Side-chain replacements in an antibody Fv against RelE

The target is the bacterial addiction module toxin RelE: MPTWKVELIPEAQNDFSSLDGSVRKRVLKQLVKLEQNPNCGDPLGNKAGINLEGYFKLYADKKRIRIIYEEVVDIIKVIAIDKREDMEVYRIALKRILSMKQD

The starting antibody Fv, numbered sequentially along each chain, is: VH: QVQLVQSGAEVKKPGASVKVSCKASGYTFTDNYINWMRQAPGQGLEWMGWIQPKGGTTKYADKFQGRVTFTLDTSISTAYMELSRLRSDDTAVYYCARLGYTLYGFKSYWGQGTLVTVSS VL: DVVMTQSPLSLPVTLGQPASISCRSSQSPLSELIYSWYHWYLQKPGQSPQLLIYKVSNRASGVPDRFSGSGSGTDFTLKISRVEAEDVGVYYCMQNLFEPYTFGQGTKLEIK

All structures here are computed, so read each effect on binding as a prediction and not a measurement.

Predicted binding deteriorates after light-chain F98I, in CDR-L3. The phenylalanine lies against target R24 and K25, whose long aliphatic stems may suit a flat ring better than a branched isoleucine. The variant cannot be placed reliably on the target, so this is only an inference. The starting design remains the parent sequence.

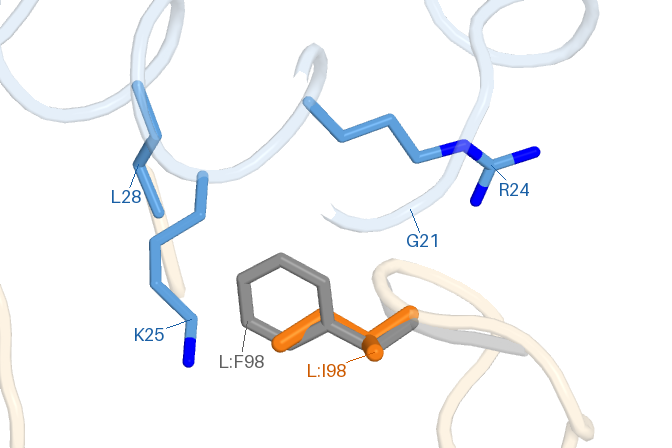
Light-chain F98I is overlaid on the earlier pose, with the old side chain gray, the new one orange and target G21, R24, K25 and L28 blue. Each close-up shows one of several predicted models, with close polar atoms joined by dashes; a bond that most other predictions lack is treated as absent in the text.

Grafting light-chain S36N/F98Y onto the parent sequence loosens its predicted grip. S36, in CDR-L1, only grazes target Q13, while tyrosine adds a hydroxyl to the ring beside target R24 and K25. No dependable model of the complex emerges, and neither replacement can be blamed alone.

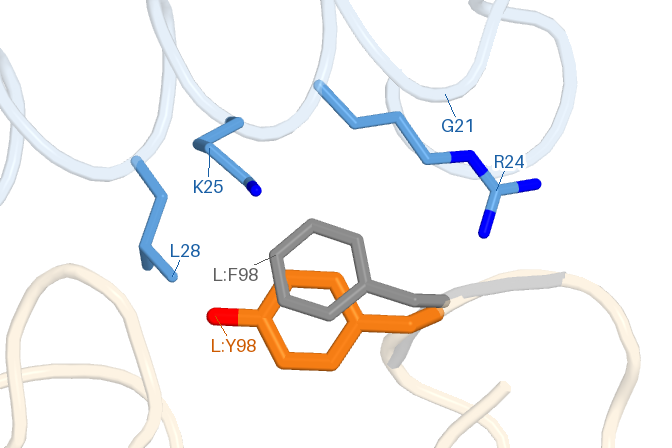
Light-chain F98Y is overlaid on the earlier pose beside target G21, R24, K25 and L28.

When heavy-chain Y33L and light-chain I34Y are introduced, predicted binding improves greatly. In CDR-H1, a hydrogen bond to the backbone of target S18 gives way to leucine packing against S17. In CDR-L1, tyrosine rests on target L28, which isoleucine hardly reached. Light-chain W37 also gains L28, although light-chain L30 loses it and F98 loses target R24. Better burial of the hydrophobic L28 may contribute, but the credit belongs to the pair, and both are carried forward.

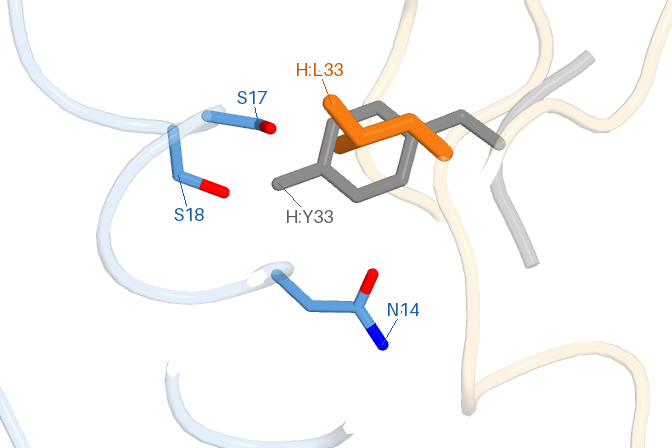
Heavy-chain Y33L is shown with target N14, S17 and S18.

With heavy-chain G100V and light-chain N96I introduced, computed affinity rises, and this variant becomes the parent sequence. Neither new residue, in CDR-H3 and CDR-L3 respectively, touches the target consistently here, and the old asparagine only brushed target R24. Elsewhere, light-chain L30 gains target V32. The branched side chains might steady their loops, but direct contacts do not explain the gain.

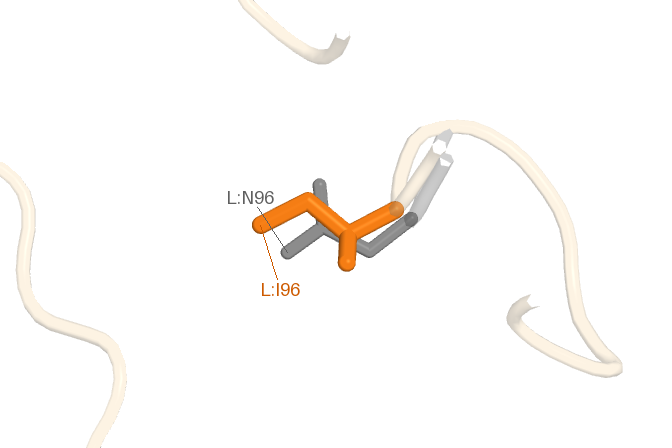
Light-chain N96I is shown with no target residue near enough to draw.

Predicted binding deteriorates sharply after light-chain L33W. This CDR-L1 leucine sits in a hydrophobic patch formed by target V6, L28 and L31. Tryptophan keeps those partners and reaches L8 and F16 too, but light-chain W37 and L97 both lose target L28. The large ring probably disturbs its neighbors' packing, a reminder that extra contacts at one position can cost the interface as a whole.

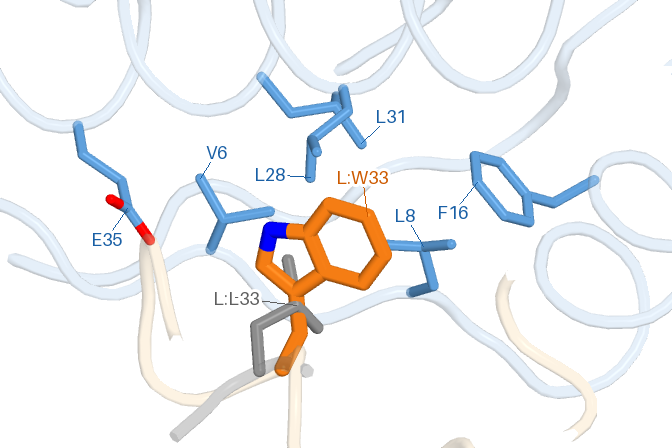
Light-chain L33W is shown with target V6, L8, F16, L28 and L31, the old binder overlaid on the new pose.

Grafting light-chain S31K onto the parent sequence leaves its modeled grip about the same. The CDR-L1 serine hydrogen-bonds to target E35. Lysine might be expected to pair with that acid, yet it lies against target V32 instead. Contacts elsewhere are both gained and lost, perhaps balancing out. A tie leaves the parent sequence as it is.

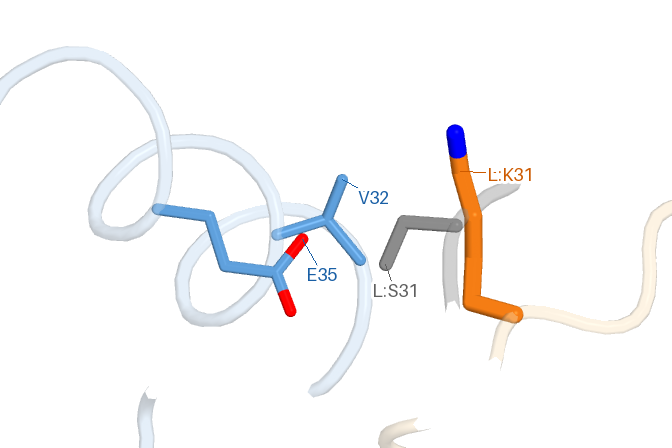
Light-chain S31K is shown with target V32 and E35.

When heavy-chain D31Y is introduced, predicted binding holds steady. The CDR-H1 aspartate only skims target N14, and tyrosine finds no lasting partner. The position seems too peripheral for either the charge or the ring to matter.

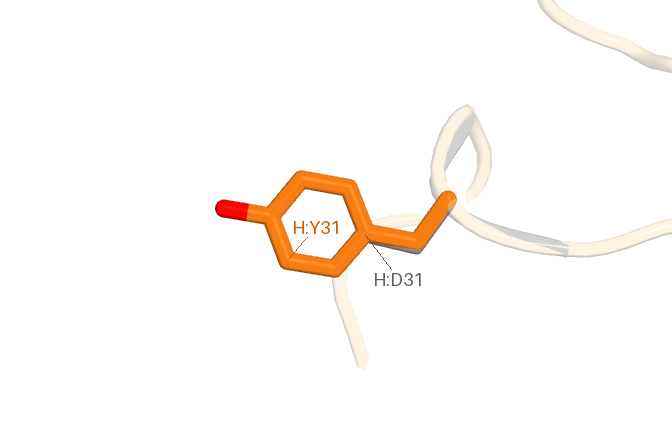
Heavy-chain D31Y is shown with the old binder overlaid on the new pose and no target residue in range.

With light-chain L33F/L97V introduced, computed affinity falls. Phenylalanine extends from the hydrophobic patch to target V32 and E35. In CDR-L3, valine keeps the backbone hydrogen bond to target R24 but loses leucine's packing against F16 and L28. Either crowding at 33 or shorter reach at 97 could be responsible.

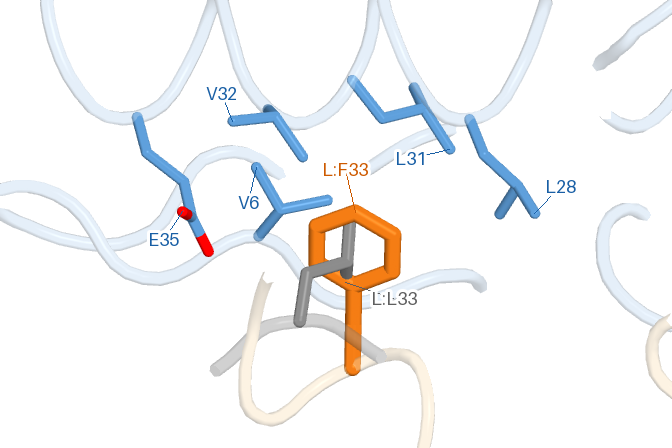
Light-chain L33F is shown with target V6, L28, L31, V32 and E35.

Predicted binding remains comparable after light-chain F98L. In this parent sequence the ring contacts target K25 and L28, and leucine retains only K25. An aromatic ring is therefore not essential here. Leucine may fit better than isoleucine because it branches farther from the backbone, though the two were tried in different backgrounds. F98 stays.

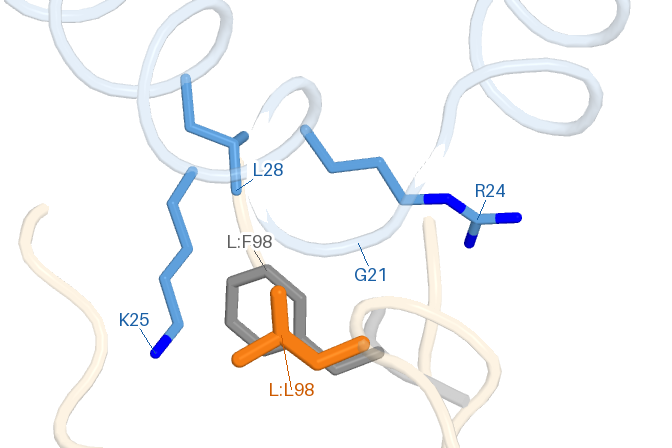
Light-chain F98L is shown with target G21, R24, K25 and L28.

Grafting heavy-chain L103D onto the parent sequence improves its predicted grip, and the replacement is kept. The CDR-H3 leucine scarcely met target P10. Aspartate sits near target E11 and the target's own D103, like charges that should repel it, so its contacts do not explain the result. The benefit may be indirect, since heavy-chain Y101 now packs against target P10 and light-chain K55 hydrogen-bonds to target Q13.

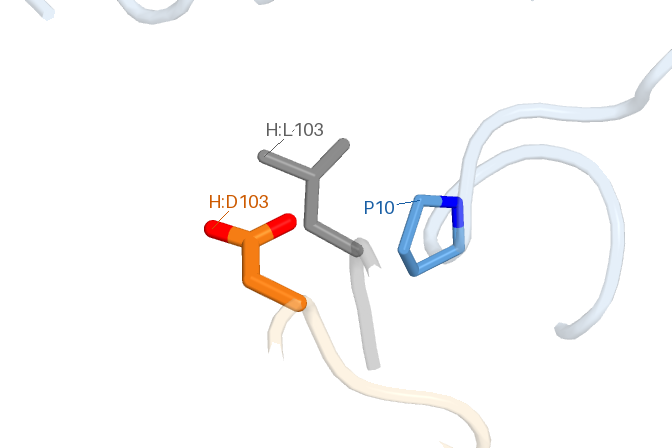
Heavy-chain L103D is shown with target P10, the old binder overlaid on the new pose.

When heavy-chain Y101L and light-chain Y101I are introduced, predicted binding declines steeply. The CDR-H3 tyrosine lies across target P10, Q13 and N14, with a backbone hydrogen bond to N14. The CDR-L3 tyrosine both leans on and hydrogen-bonds to target R24. Aliphatic side chains offer neither a broad ring nor a hydroxyl, which may explain the loss, but the variant has no trustworthy bound model and the two effects cannot be separated.

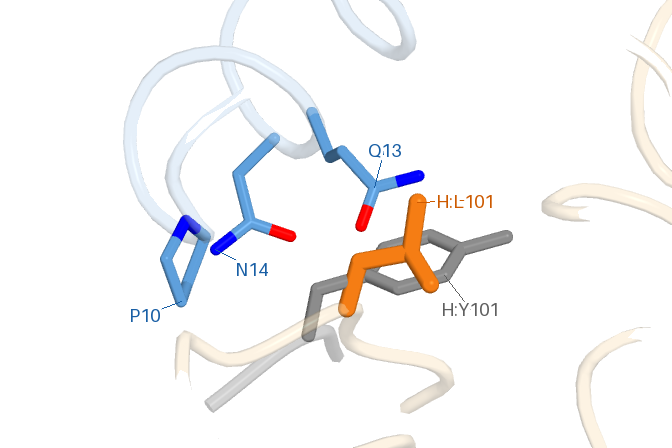
Heavy-chain Y101L is overlaid on the earlier pose beside target P10, Q13 and N14.

With light-chain L33F/Y34R introduced, computed affinity falls a long way. Phenylalanine again spreads to target V32 and E35, and arginine still reaches L28. However, light-chain W37 loses target L28, light-chain F98 loses target R24, and heavy-chain L33 loses target S17. Added bulk and a charge beside a hydrophobic surface may together unseat the binder.

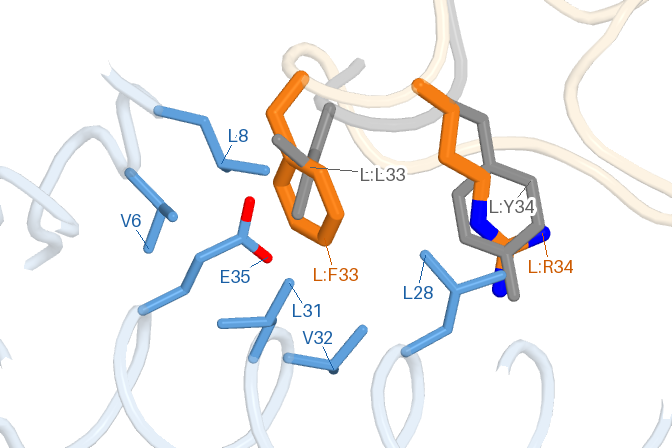
Light-chain L33F/Y34R is shown with target V6, L8, L28, L31, V32 and E35.

Predicted binding remains comparable after heavy-chain Q52N. Both amides make only glancing contact with target S18, so shortening this CDR-H2 side chain appears to change little. The parent sequence keeps glutamine.

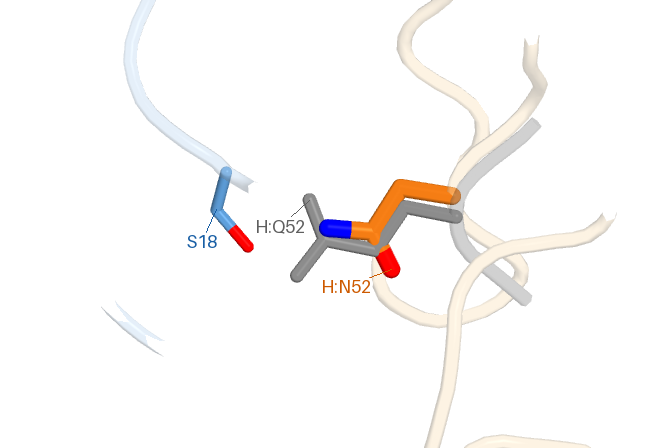
Heavy-chain Q52N is shown with target S18.

Grafting heavy-chain T102R/D103P onto the parent sequence loosens its modeled grip. Arginine, like threonine, hardly reaches target P10. Proline packs against P10 and removes the like-charge pairing, which looks favorable, so the contacts do not account for the decline. Proline's constrained backbone or the shift in charge might unsettle CDR-H3.

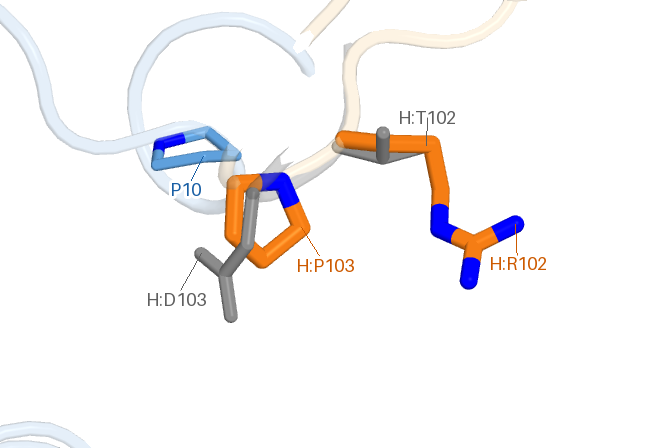
Heavy-chain T102R/D103P is shown with target P10.

When light-chain L33A/K55N is introduced, predicted binding holds steady. Alanine retains only target V6, and asparagine in CDR-L2 gives up the hydrogen bond to target Q13. Other contacts lapse too, but light-chain L30 and Y34 pick up target L28 and L31 respectively, and heavy-chain W50 gains target S18. Neighbors seem able to cover the surface that a small residue vacates. Neither replacement is kept.

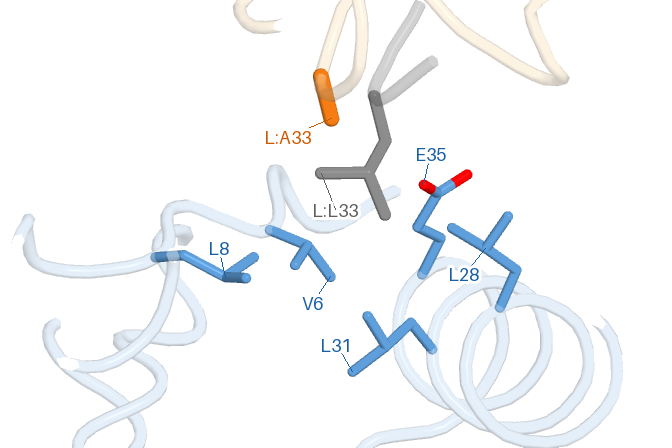
Light-chain L33A is shown with target V6, L8, L28, L31 and E35.

With light-chain L33T/F98L introduced, computed affinity drops sharply. Threonine contacts target V6 and hydrogen-bonds to its backbone but abandons L28 and L31. Leucine at 98 only grazes target R24, K25 and L28, and light-chain W37 also loses L28. New hydrogen bonds elsewhere apparently cannot repay this lost packing. F98L alone was tolerated in an earlier parent sequence, which suggests that the polar threonine, or thinning both sites at once, is the problem.

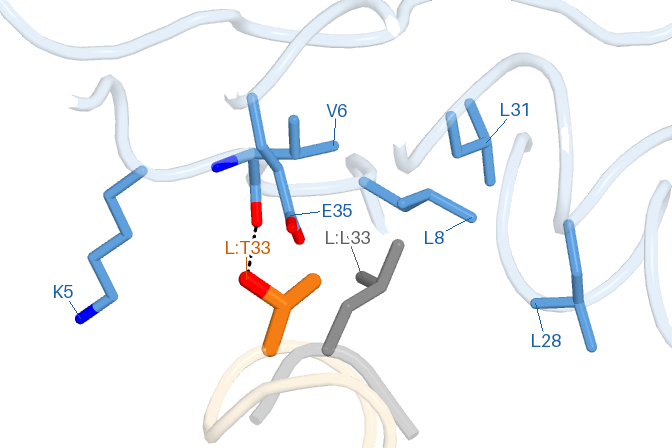
Light-chain L33T is shown with target K5, V6, L8, L28, L31 and E35.

Predicted binding remains comparable after heavy-chain Q52N with light-chain L30V. Asparagine again only brushes target S18, and valine in CDR-L1 preserves leucine's contact with target V32. Both replacements conserve the original chemistry, and neither is adopted.

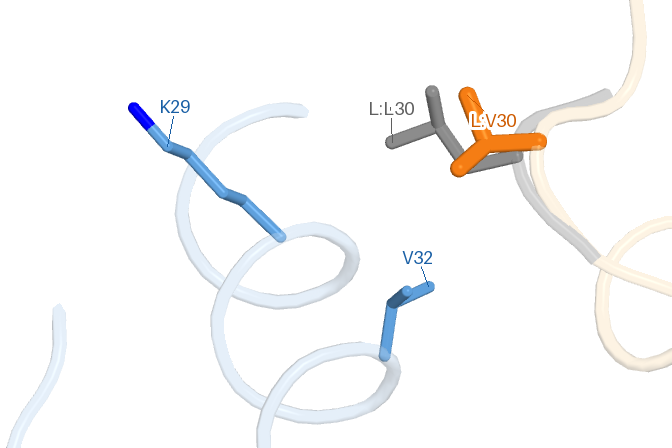
Light-chain L30V is shown with target K29 and V32.

Grafting light-chain L30V alone onto the parent sequence leaves its predicted grip essentially unchanged. Here the shorter valine only just reaches target V32, suggesting that close packing at this spot contributes little.

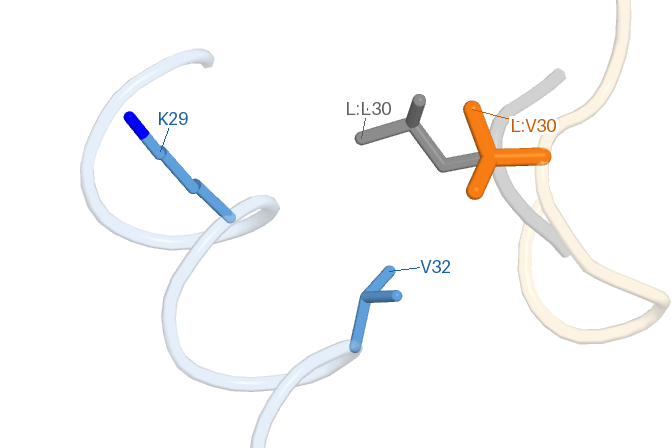
Light-chain L30V, as a single replacement, is shown with target K29 and V32.

The best design overall carries heavy-chain Y33L/G100V/L103D and light-chain I34Y/N96I. Its interface is modeled with confidence, and it is predicted to bind far better than the start: VH: QVQLVQSGAEVKKPGASVKVSCKASGYTFTDNLINWMRQAPGQGLEWMGWIQPKGGTTKYADKFQGRVTFTLDTSISTAYMELSRLRSDDTAVYYCARLVYTDYGFKSYWGQGTLVTVSS VL: DVVMTQSPLSLPVTLGQPASISCRSSQSPLSELYYSWYHWYLQKPGQSPQLLIYKVSNRASGVPDRFSGSGSGTDFTLKISRVEAEDVGVYYCMQILFEPYTFGQGTKLEIK

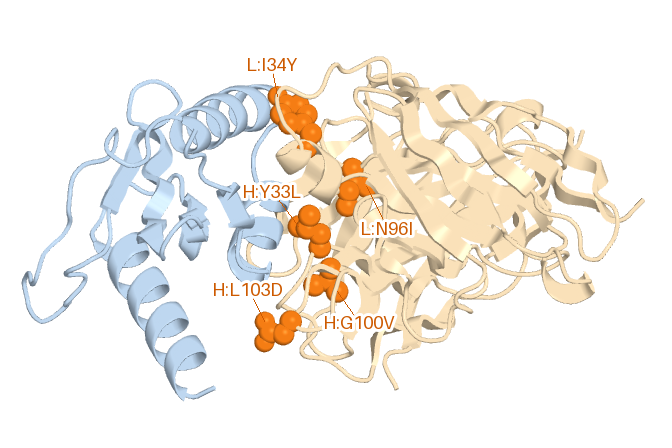
The whole final complex is shown with the target pale blue, the binder pale orange and side chains that differ from the start as orange spheres.

The predictions favor a binder that covers the hydrophobic surface of target V6, L8, F16, L28 and L31 with well-fitted nonpolar and aromatic side chains, here light-chain L33, Y34, W37 and L97. Around target R24 and K25, they favor phenylalanine at light-chain 98, with leucine tolerated on its own. R24 is further held by a salt bridge from light-chain E99, by the tyrosine at light-chain 101 and by backbone hydrogen bonds from light-chain I96 and L97.

On the heavy chain, the favored arrangement places tyrosine at 101 against target P10, Q13 and N14, and leucine at 33 against target S17. Aspartate at heavy-chain 103, and the pairing of heavy-chain V100 with light-chain I96, are also preferred, possibly for indirect reasons. The replacements tried at heavy-chain 31 and 52 and light-chain 30 and 31 make little predicted difference.

The predictions argue against large rings at light-chain 33, isoleucine at light-chain 98 and removing both tyrosines at 101. Paired replacements also cast suspicion on threonine at light-chain 33, arginine at 34, valine at 97, light-chain S36N/F98Y and heavy-chain T102R/D103P. Overall, the models favor side chains that fit alongside their neighbors over those that simply touch more of the target.